# Substitutions in a nanobody directed at a bacterial chemotaxis protein

The target was a bacterial chemotaxis protein.

Target sequence: MVTEHRNELNERIDKIEAAYEYMLAYAAQGIESSVGTTQGQEVTAFLHDIETALDGLAGVVTAVAEAKNAEVVDTYRSFIDALETDALKTLGAVRLVLAQGSISSLLIDNLNASIHLRALLTDLFVFDEALK

Starting nanobody, numbered sequentially along the chain: QVQLQESGGGLVQAGGSLKLSCTASGLTSSTVGMGWFRQIARKKREFVASITLKYGYTNYLDSVKGRFIISRDDAKNTLYLQMNSLKPEDTAVYYCAAGERFTPNPADEDYGYWGQGTQVTVSS

Predicted starting complex, target first:
């Protein structure tokens, strides 16, 4: 039986991964202005999906770790703290991009290359594999 | 180790079709996308098409949109490029490529893994 916390984590990871793959495709399209375009509406919706998925993410990760084995949660504390920091930095970068009047492919290319997004993705992949 | 092998190239008349295949082995969960590039002798390799692996988002070079279709068979670890309405300017060596996560622009040549290439020749 899949727990409620594990389902929540899976949904958040799915949102982040779907957005990331779309942003890779968006970066390749050479879009200079997103205003009035279908692609601009889609990338904006995906960026909001990331924003939603990051909200309270460390708490969800903690709950999954506790449900798996509460006695070792303190062992994972340093990693979960790092993940929370990476999520906050990623959220800041996403909000910076969302605050622009237009979202170019170059801007998304730079976001995709950012150390903050890459660190967060790595944290999630390590955690997801470790706690299978 | 990721290994990529292309097949399906050949000689075809203008207006004809070819389907390229790329068999991949050693792909891991960190592989985020695959693509096709082409190269005419002594020119820079040109992006043709890409597909992201989990959610299937595609990009195409403008000059091939509507004529070329990239697709993938997950069960066979095989990438395809269906090339329709071929033109003499499509003549090139076609390369399959695979990128691991943190490839920020799938149209760039920053892919970590490349096949050996297959020749496509379109005669007028």
């Amino acid at each position: 039986m899949v727990t409620e916390h594990r389902n929540e984590l899976n949904e958040r990871i799915d949102k982040i991964e779907a957005a990331y793959e779309y942003m890779l495709a968006y970066a390749a399209q050479g879009i200079e202005s997103s205003v009035g375009t279908t692609q601009g509406q889609e990338v904006t919706a995906f960026l909001h999906d990331i924003e939603t998925a990051l909200d309270g993410l460390a708490g969800v990760v903690t709950a999954v770790a506790e449900a798996k084995n509460a006695e070792v949660v303190d062992t994972y504390r340093s990693f979960i703290d790092a993940l929370e920091t990476d999520a906050l930095k990623t959220l800041g970068a996403v909000r910076l991009v969302l605050a622009q009047g237009s979202i170019s492919s170059l801007l998304i290319d730079n976001l995709n290359a950012s150390i903050h997004l890459r660190a967060l993705l790595t944290d999630l992949f390590v955690f997801d594999e470790a706690l299978k | 180790q990721v290994q990529l092998q292309e097949s399906g190239g050949g000689l075809v008349q203008a207006g004809g079709s070819l389907k390229l295949s790329c068999t991949a082995s050693g792909l891991t969960s960190s592989t985020v996308g695959m693509g096709w590039f082409r190269q005419i002798a002594r020119k820079k390799r040109e992006f043709v098409a890409s597909i992201t692996l989990k959610y299937g988002y595609t990009n195409y070079l403008d000059s091939v949109k509507g004529r070329f279709i990239i697709s993938r068979d997950d069960a066979k670890n095989t990438l395809y490029l269906q090339m329709n309405s071929l033109k003499p300017e499509d003549t090139a060596v076609y390369y399959c490529a695979a990128g691991e996560r943190f490839t920020p622009n799938p149209a760039d040549e920053d892919y970590g893994y490349w096949g050996q290439g297959t020749q496509v020749t379109v005669s007028s």

All structures and binding outcomes described here were computed, and none was measured.

## Variant 1: glycine 33 to phenylalanine, tyrosine 57 to histidine, glutamate 100 to leucine

In the starting binder, Gly33 (CDR1) and Glu100 (CDR3) made no consistent contact with the target, while Tyr57 (CDR2) lay against target Glu21 and Tyr22. Introducing these substitutions greatly increased predicted affinity, and the variant became the working design.

Phe33 covered target Leu24, Ala25 and Ala28, His57 met target Tyr22 and Phe46, and Leu100 grazed target Leu24. Burial of a nonpolar helical patch by the new phenyl ring plausibly helped, although no substitution was tested alone.

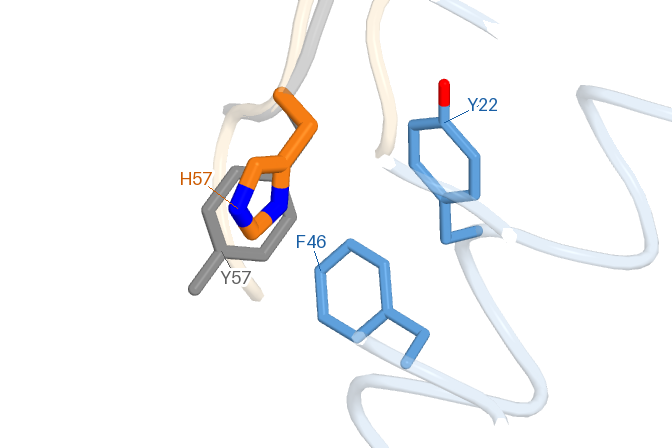
Tyrosine 57 (gray) to histidine (orange) beside target Tyr22 and Phe46 (blue), with the old binder laid onto the new pose. These views use one predicted model apiece and draw its polar contacts as dashes; the discussion ignores those that don't recur across predictions.

## Variant 2: leucine 100 to lysine

Binder Leu100 made only marginal contact with target Leu24. With lysine there, the nanobody was predicted to bind less well than the working design and was set aside.

Lys100 remained equally peripheral, and the backbone of binder Phe102 lost its hydrogen bond to target Arg118. A charge may be poorly accommodated beside this nonpolar surface.

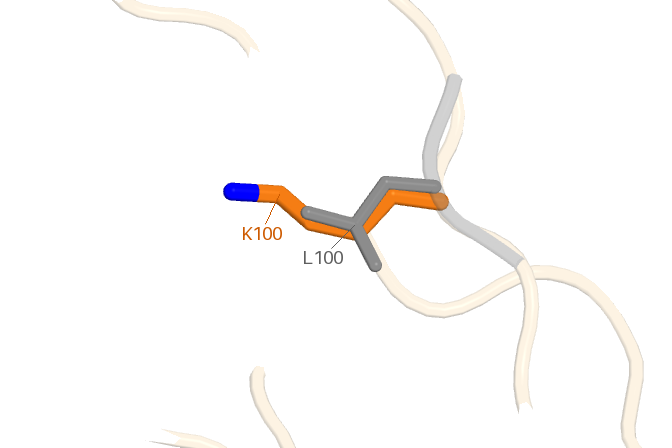
Leucine 100 to lysine, with no target residue near enough to be drawn.

## Variant 3: asparagine 105 to threonine

Binder Asn105, in CDR3, formed a hydrogen bond to the backbone of target Ala27 and another, through its own backbone, to target Asp109. Threonine was computed to be unfavorable for binding and was not kept.

Thr105 had no consistent target contact, suggesting that its shorter, branched side chain could not reproduce the reach of the amide.

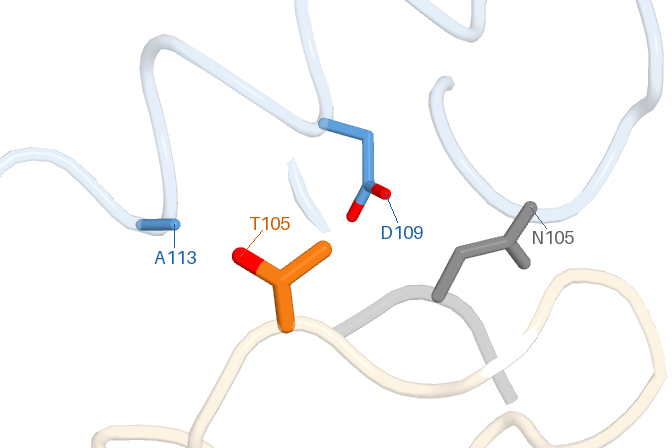
Asparagine 105 to threonine near target Asp109 and Ala113, with the old binder laid onto the new pose.

## Variant 4: threonine 52 to serine, leucine 53 to isoleucine, asparagine 105 to serine

In CDR2, Thr52 and the backbone of Leu53 hydrogen-bonded to target Glu21, while binder Asn105 linked target Ala27 and Asp109. Modelling indicated severely impaired binding, so the working design stood.

Ser52 kept its bond, but Ile53 only brushed target Glu21, and Ser105 disengaged. Binder Lys54 also lost its backbone bond to that glutamate. Loosening in both loops may have contributed.

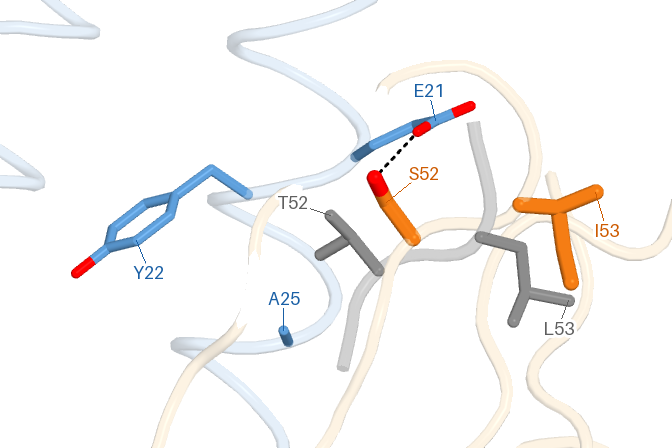
Threonine 52 to serine and leucine 53 to isoleucine, with target Glu21, Tyr22 and Ala25.

## Variant 5: valine 32 to arginine, phenylalanine 102 to tyrosine, asparagine 105 to serine

Binder Val32 (CDR1) rested on target Glu21 and Leu24, binder Phe102 (CDR3) on target Tyr20, Arg118 and Leu121, and binder Asn105 bonded to target Ala27 and Asp109. Replacing all three sharply decreased predicted affinity, and the variant was dropped.

No reliable arrangement of the complex emerged, so contacts could not explain the loss.

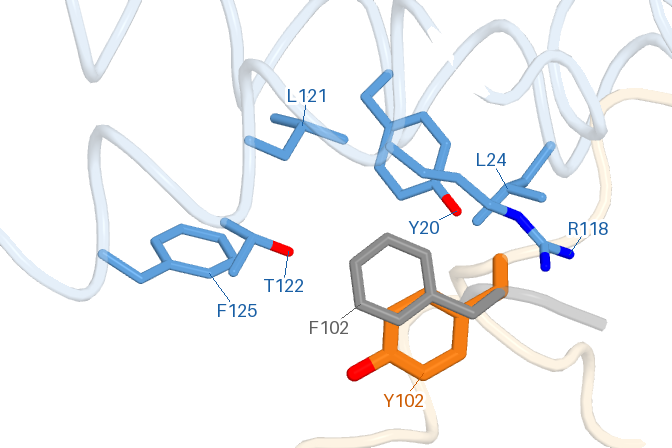
Phenylalanine 102 to tyrosine near target Tyr20, Arg118 and Leu121, with the variant laid onto the earlier design's pose.

## Variant 6: glycine 99 to isoleucine

Binder Gly99, in CDR3, had no persistent contact with the target. The isoleucine variant was predicted to be a better binder and became the working design.

Ile99 and binder Pro106 both gained contact with target Leu24, and framework Phe47 reached target Ala28. The added nonpolar burial apparently outweighed the loss of hydrogen bonds elsewhere, including that from the backbone of binder Leu53.

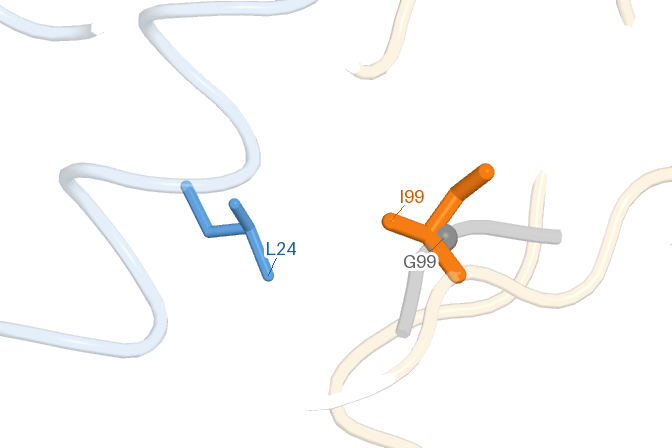
Glycine 99 to isoleucine beside target Leu24.

## Variant 7: arginine 101 to glycine, phenylalanine 102 to valine

In CDR3, Arg101 lay against target Tyr20 and Phe125, and Phe102 against target Arg118 and Leu121. The paired substitutions were computed to be strongly unfavorable and were discarded.

Val102 retained those neighbors, but Gly101 scarcely reached the target, and binder Ile99 and Pro106 left target Leu24. Smaller side chains and a more flexible backbone may have unsettled the loop.

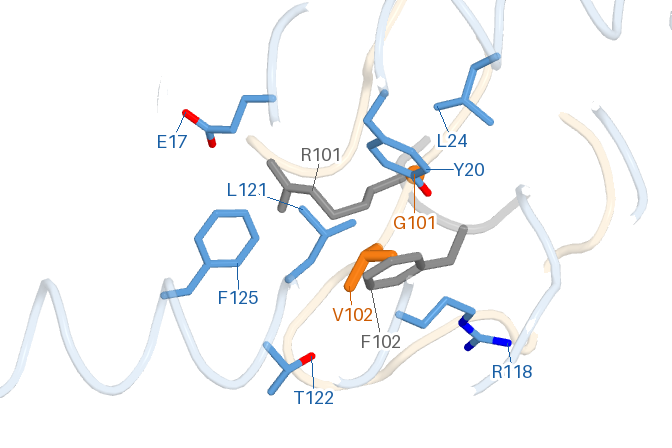
Arginine 101 to glycine and phenylalanine 102 to valine, with target Tyr20, Arg118, Leu121 and Phe125.

## Variant 8: tyrosine 55 to proline, asparagine 59 to aspartate, isoleucine 99 to leucine

Binder Tyr55 (CDR2) hydrogen-bonded to target Asp14 and Glu21 and covered target Glu17 and Ala18. Binder Asn59 (CDR2) touched target Tyr22 and Gln29, and binder Ile99 touched target Leu24. Modelled binding deteriorated greatly, and none of the substitutions was retained.

The nanobody could not be placed with confidence. Loss of the aromatic ring or an added negative charge near an acidic surface were possible, unresolved causes.

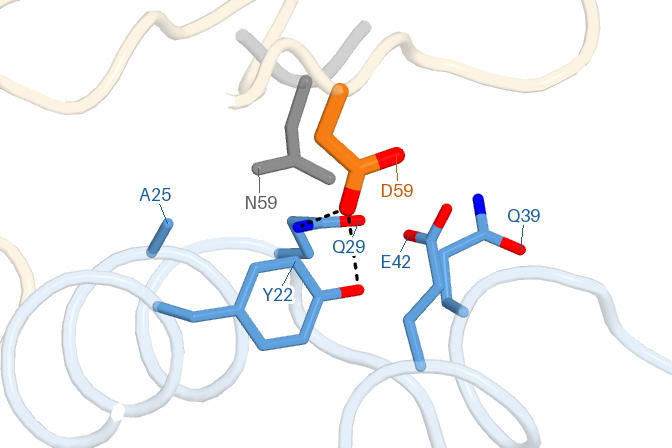
Asparagine 59 to aspartate, with target Tyr22, Gln29 and Glu42.

## Variant 9: arginine 101 to leucine, alanine 107 to proline

Binder Arg101 contacted target Tyr20 and Phe125, while Ala107, also in CDR3, sat against target Ala28. Introducing leucine and proline markedly lowered expected affinity, leaving the working design unchanged.

Leu101 kept only target Tyr20, Pro107 made no lasting contact, and binder Phe102 and Asn105 lost backbone hydrogen bonds. Either substitution could have distorted CDR3.

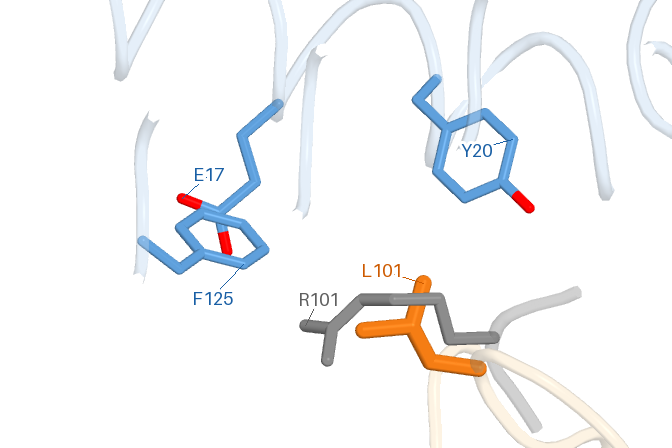
Arginine 101 to leucine, with target Glu17, Tyr20 and Phe125.

## Variant 10: tyrosine 55 to lysine, proline 104 to asparagine

Binder Tyr55 stretched along the target helix from Asp14 to Glu21, whereas Pro104 (CDR3) only skimmed target Asp109. The variant was predicted to be a much poorer binder and was set aside.

Lys55 hardly reached target Asp14. Asn104 bonded to target Arg118, and binder Lys54 gained a salt bridge to target Asp14, but these polar gains apparently did not offset the lost ring and several lost CDR3 contacts.

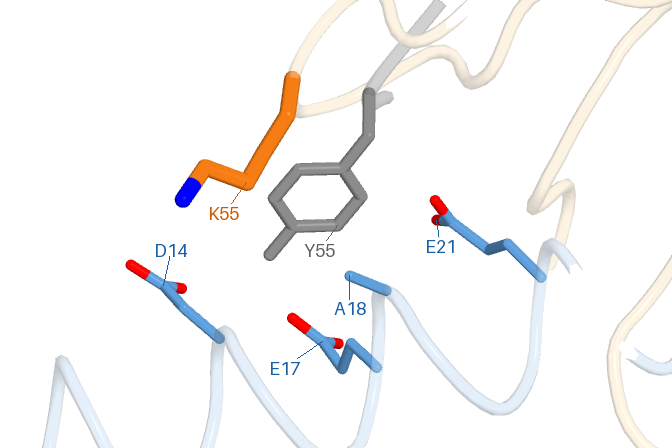
Tyrosine 55 to lysine, with target Asp14, Glu17, Ala18 and Glu21.

## Variant 11: threonine 58 to isoleucine, tyrosine 111 to serine

Neither Thr58 (CDR2) nor Tyr111 (CDR3) consistently touched the target. Together, the substitutions were computed to be favorable for binding, and both entered the working design.

The new residues also stayed off the target, so the contacts did not explain the gain.

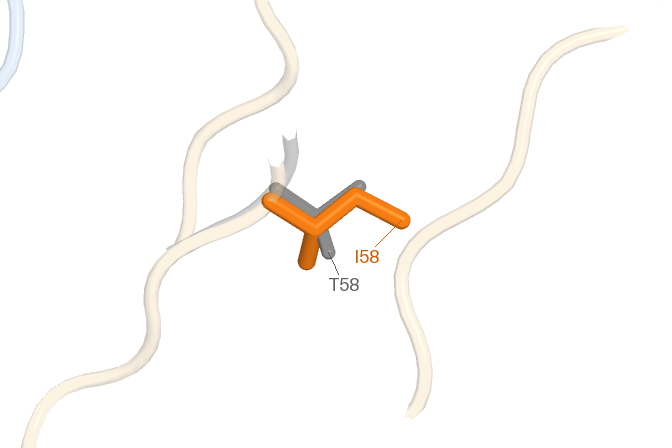
Threonine 58 to isoleucine, with no target residue near enough to be drawn.

## Variant 12: phenylalanine 33 to tyrosine

Binder Phe33 lay over target Leu24 and Ala25. Modelling indicated impaired binding with tyrosine, so phenylalanine stayed.

Tyr33 touched the same residues, but binder Pro106 lost contact with target Leu24. The added hydroxyl was probably awkward to bury in this nonpolar patch.

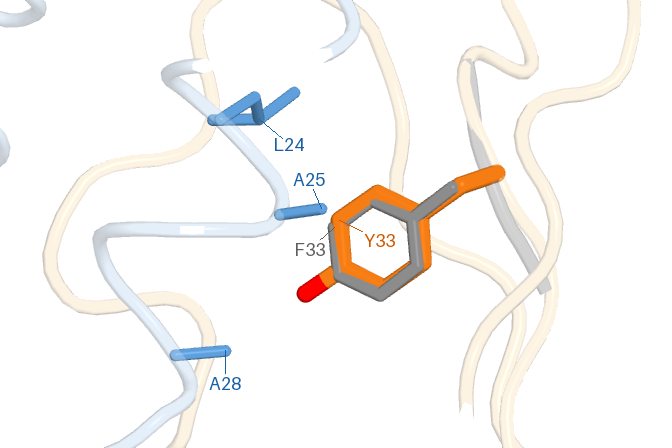
Phenylalanine 33 to tyrosine, with target Leu24, Ala25 and Ala28.

## Variant 13: threonine 52 to proline

Binder Thr52 rested against target Glu21 and hydrogen-bonded to it. Introducing proline greatly decreased predicted affinity, and it was not adopted.

The pose shifted, Pro52 only grazed the glutamate, and binder Lys54 lost both its salt bridge to target Glu17 and its backbone bond to target Glu21. Proline donates no hydrogen bonds and constrains the backbone, which likely disrupted the polar network of CDR2.

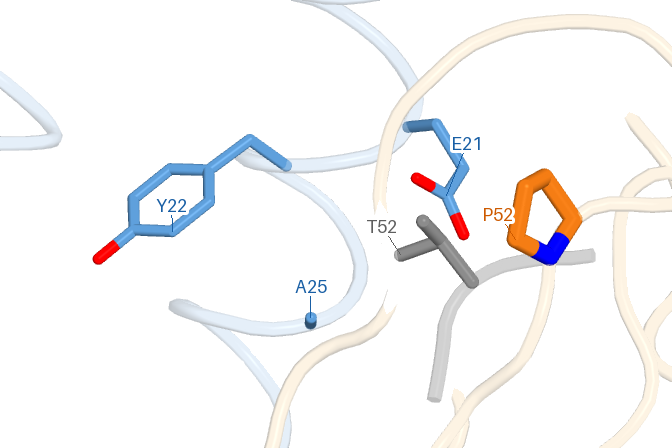
Threonine 52 to proline, with target Glu21, Tyr22 and Ala25.

## Variant 14: tyrosine 55 to serine, phenylalanine 102 to proline, proline 106 to glutamine

Binder Tyr55 covered the acidic stretch of the target helix, binder Phe102 met target Tyr20, Arg118 and Leu121, and binder Pro106 met target Leu24, Ala27 and Ala28. The variant was expected to bind far less well than the working design and was dropped.

Ser55 and Gln106 made only glancing contacts, and Pro102 retained just target Arg118. Packing was lost at all three sites, any of which could have mattered.

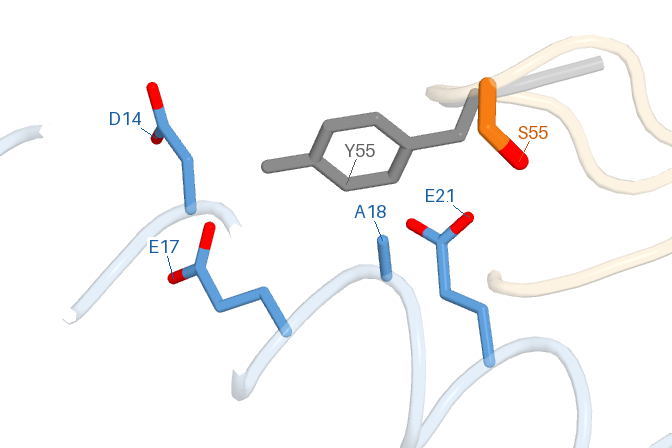
Tyrosine 55 to serine, with target Asp14, Glu17, Ala18 and Glu21.

## Variant 15: valine 32 to proline, threonine 52 to phenylalanine

Binder Val32 touched target Glu21 and Leu24, and binder Thr52 bonded to the same glutamate. The pair of substitutions was computed to be highly unfavorable and was not kept.

Pro32 disengaged, while Phe52 spread over target Glu21, Leu24 and Ala25. Binder Lys54 and Tyr55 lost their backbone bonds to the glutamate, suggesting a cost for covering a carboxylate while removing its polar partners.

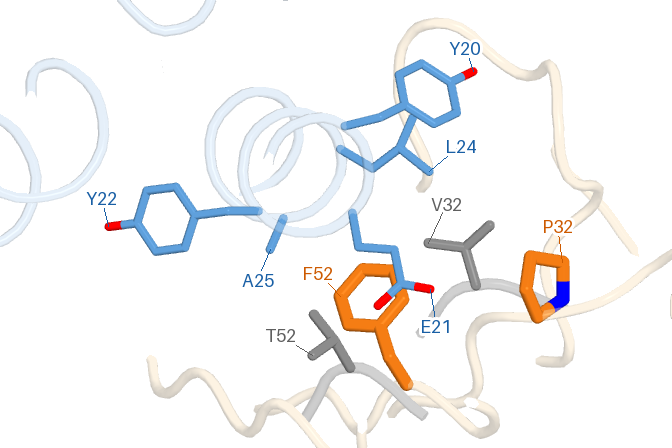
Valine 32 to proline and threonine 52 to phenylalanine, with target Glu21, Leu24 and Ala25.

## Variant 16: asparagine 59 to glycine

Binder Asn59 hydrogen-bonded to target Tyr22 and lay against target Gln29. Modelled binding was essentially unaltered by glycine, and the working design kept asparagine.

Gly59 retained only slight contact with target Gln29, so the amide's interactions seemed to offer little net benefit.

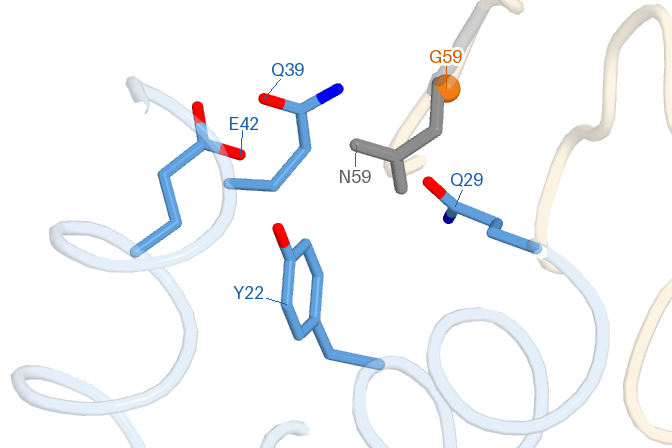
Asparagine 59 to glycine, with target Tyr22, Gln29, Gln39 and Glu42.

## Variant 17: leucine 53 to lysine, leucine 100 to aspartate, proline 106 to serine

Binder Leu53 and Leu100 brushed target Glu21 and Leu24, respectively, and binder Pro106 sat on target Leu24, Ala27 and Ala28. Introducing the polar residues sharply reduced predicted affinity, and the variant was discarded.

Lys53 stayed marginal, while binder Ile99, Asp100 and Ser106 all lacked contact with target Leu24. Erosion of the nonpolar cluster was a likely cause.

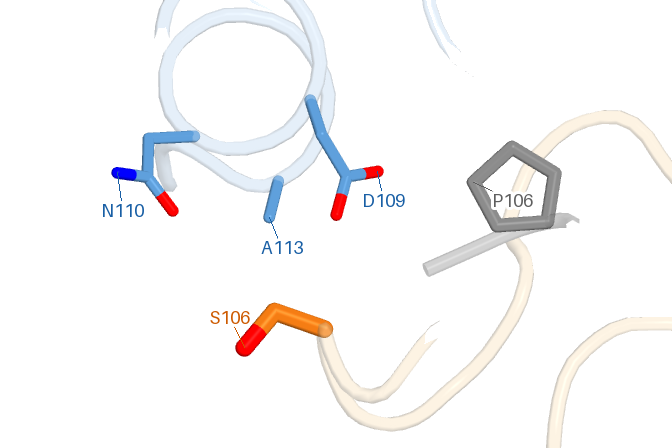
Proline 106 to serine near target Asp109, Asn110 and Ala113, with the old binder laid onto the new pose.

## Variant 18: serine 50 to glycine, asparagine 59 to histidine, phenylalanine 102 to histidine

Binder Ser50 (CDR2) skimmed target Ala25, binder Asn59 met target Tyr22 and Gln29, and binder Phe102 engaged target Tyr20, Arg118 and Leu121. The variant was predicted to be a far weaker binder and was not adopted.

Gly50 lost contact, His59 lay against target Tyr22 and Ala25, and His102 touched the target only lightly. The more polar ring at position 102 may have suited its site poorly, although its effect was not isolated.

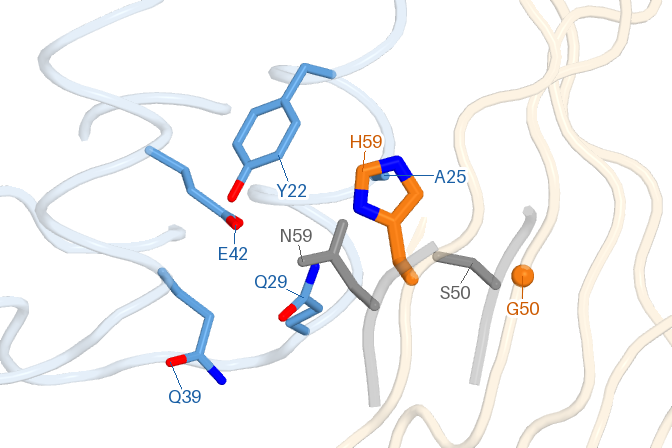
Serine 50 to glycine and asparagine 59 to histidine, with target Tyr22, Ala25 and Gln29.

## The resulting design and the target's preferences

Variant 11 was the best design overall, with a confidently modelled interface and far better predicted binding than the starting nanobody. It carried the new residues Phe33, His57, Ile58, Ile99, Leu100 and Ser111.

Final sequence: QVQLQESGGGLVQAGGSLKLSCTASGLTSSTVFMGWFRQIARKKREFVASITLKYGHINYLDSVKGRFIISRDDAKNTLYLQMNSLKPEDTAVYYCAAILRFTPNPADEDSGYWGQGTQVTVSS

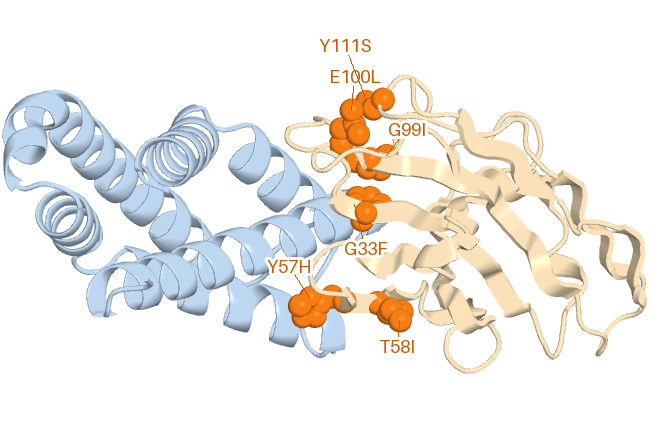
The final complex, with the target in pale blue, the binder in pale orange and side chains that differ from the start as orange spheres.

The predictions favored nonpolar coverage of target Leu24, Ala25 and Ala28, supplied by binder Val32, Phe33, Phe47, Ile99, Pro106 and Ala107. Single substitutions supported isoleucine over glycine at binder position 99, phenylalanine over tyrosine at 33, and leucine over lysine at 100.

For the acidic target residues Asp14, Glu17 and Glu21, they favored a CDR2 with a small hydrogen-bond donor at 52, a positive charge at 54 and tyrosine at 55. In CDR3, they favored asparagine at 105 and retention of the large Arg101 and Phe102 against target Tyr20, Arg118, Leu121 and Phe125. Support for binder positions 55, 101 and 102 came only from combined substitutions, and that for 54 only from contacts. The side chain at binder position 59 appeared dispensable.

The predictions argued against adding charged or polar groups around target Leu24, placing proline at binder position 52, shrinking the large contact residues, and depriving target Glu21 of its hydrogen bonds.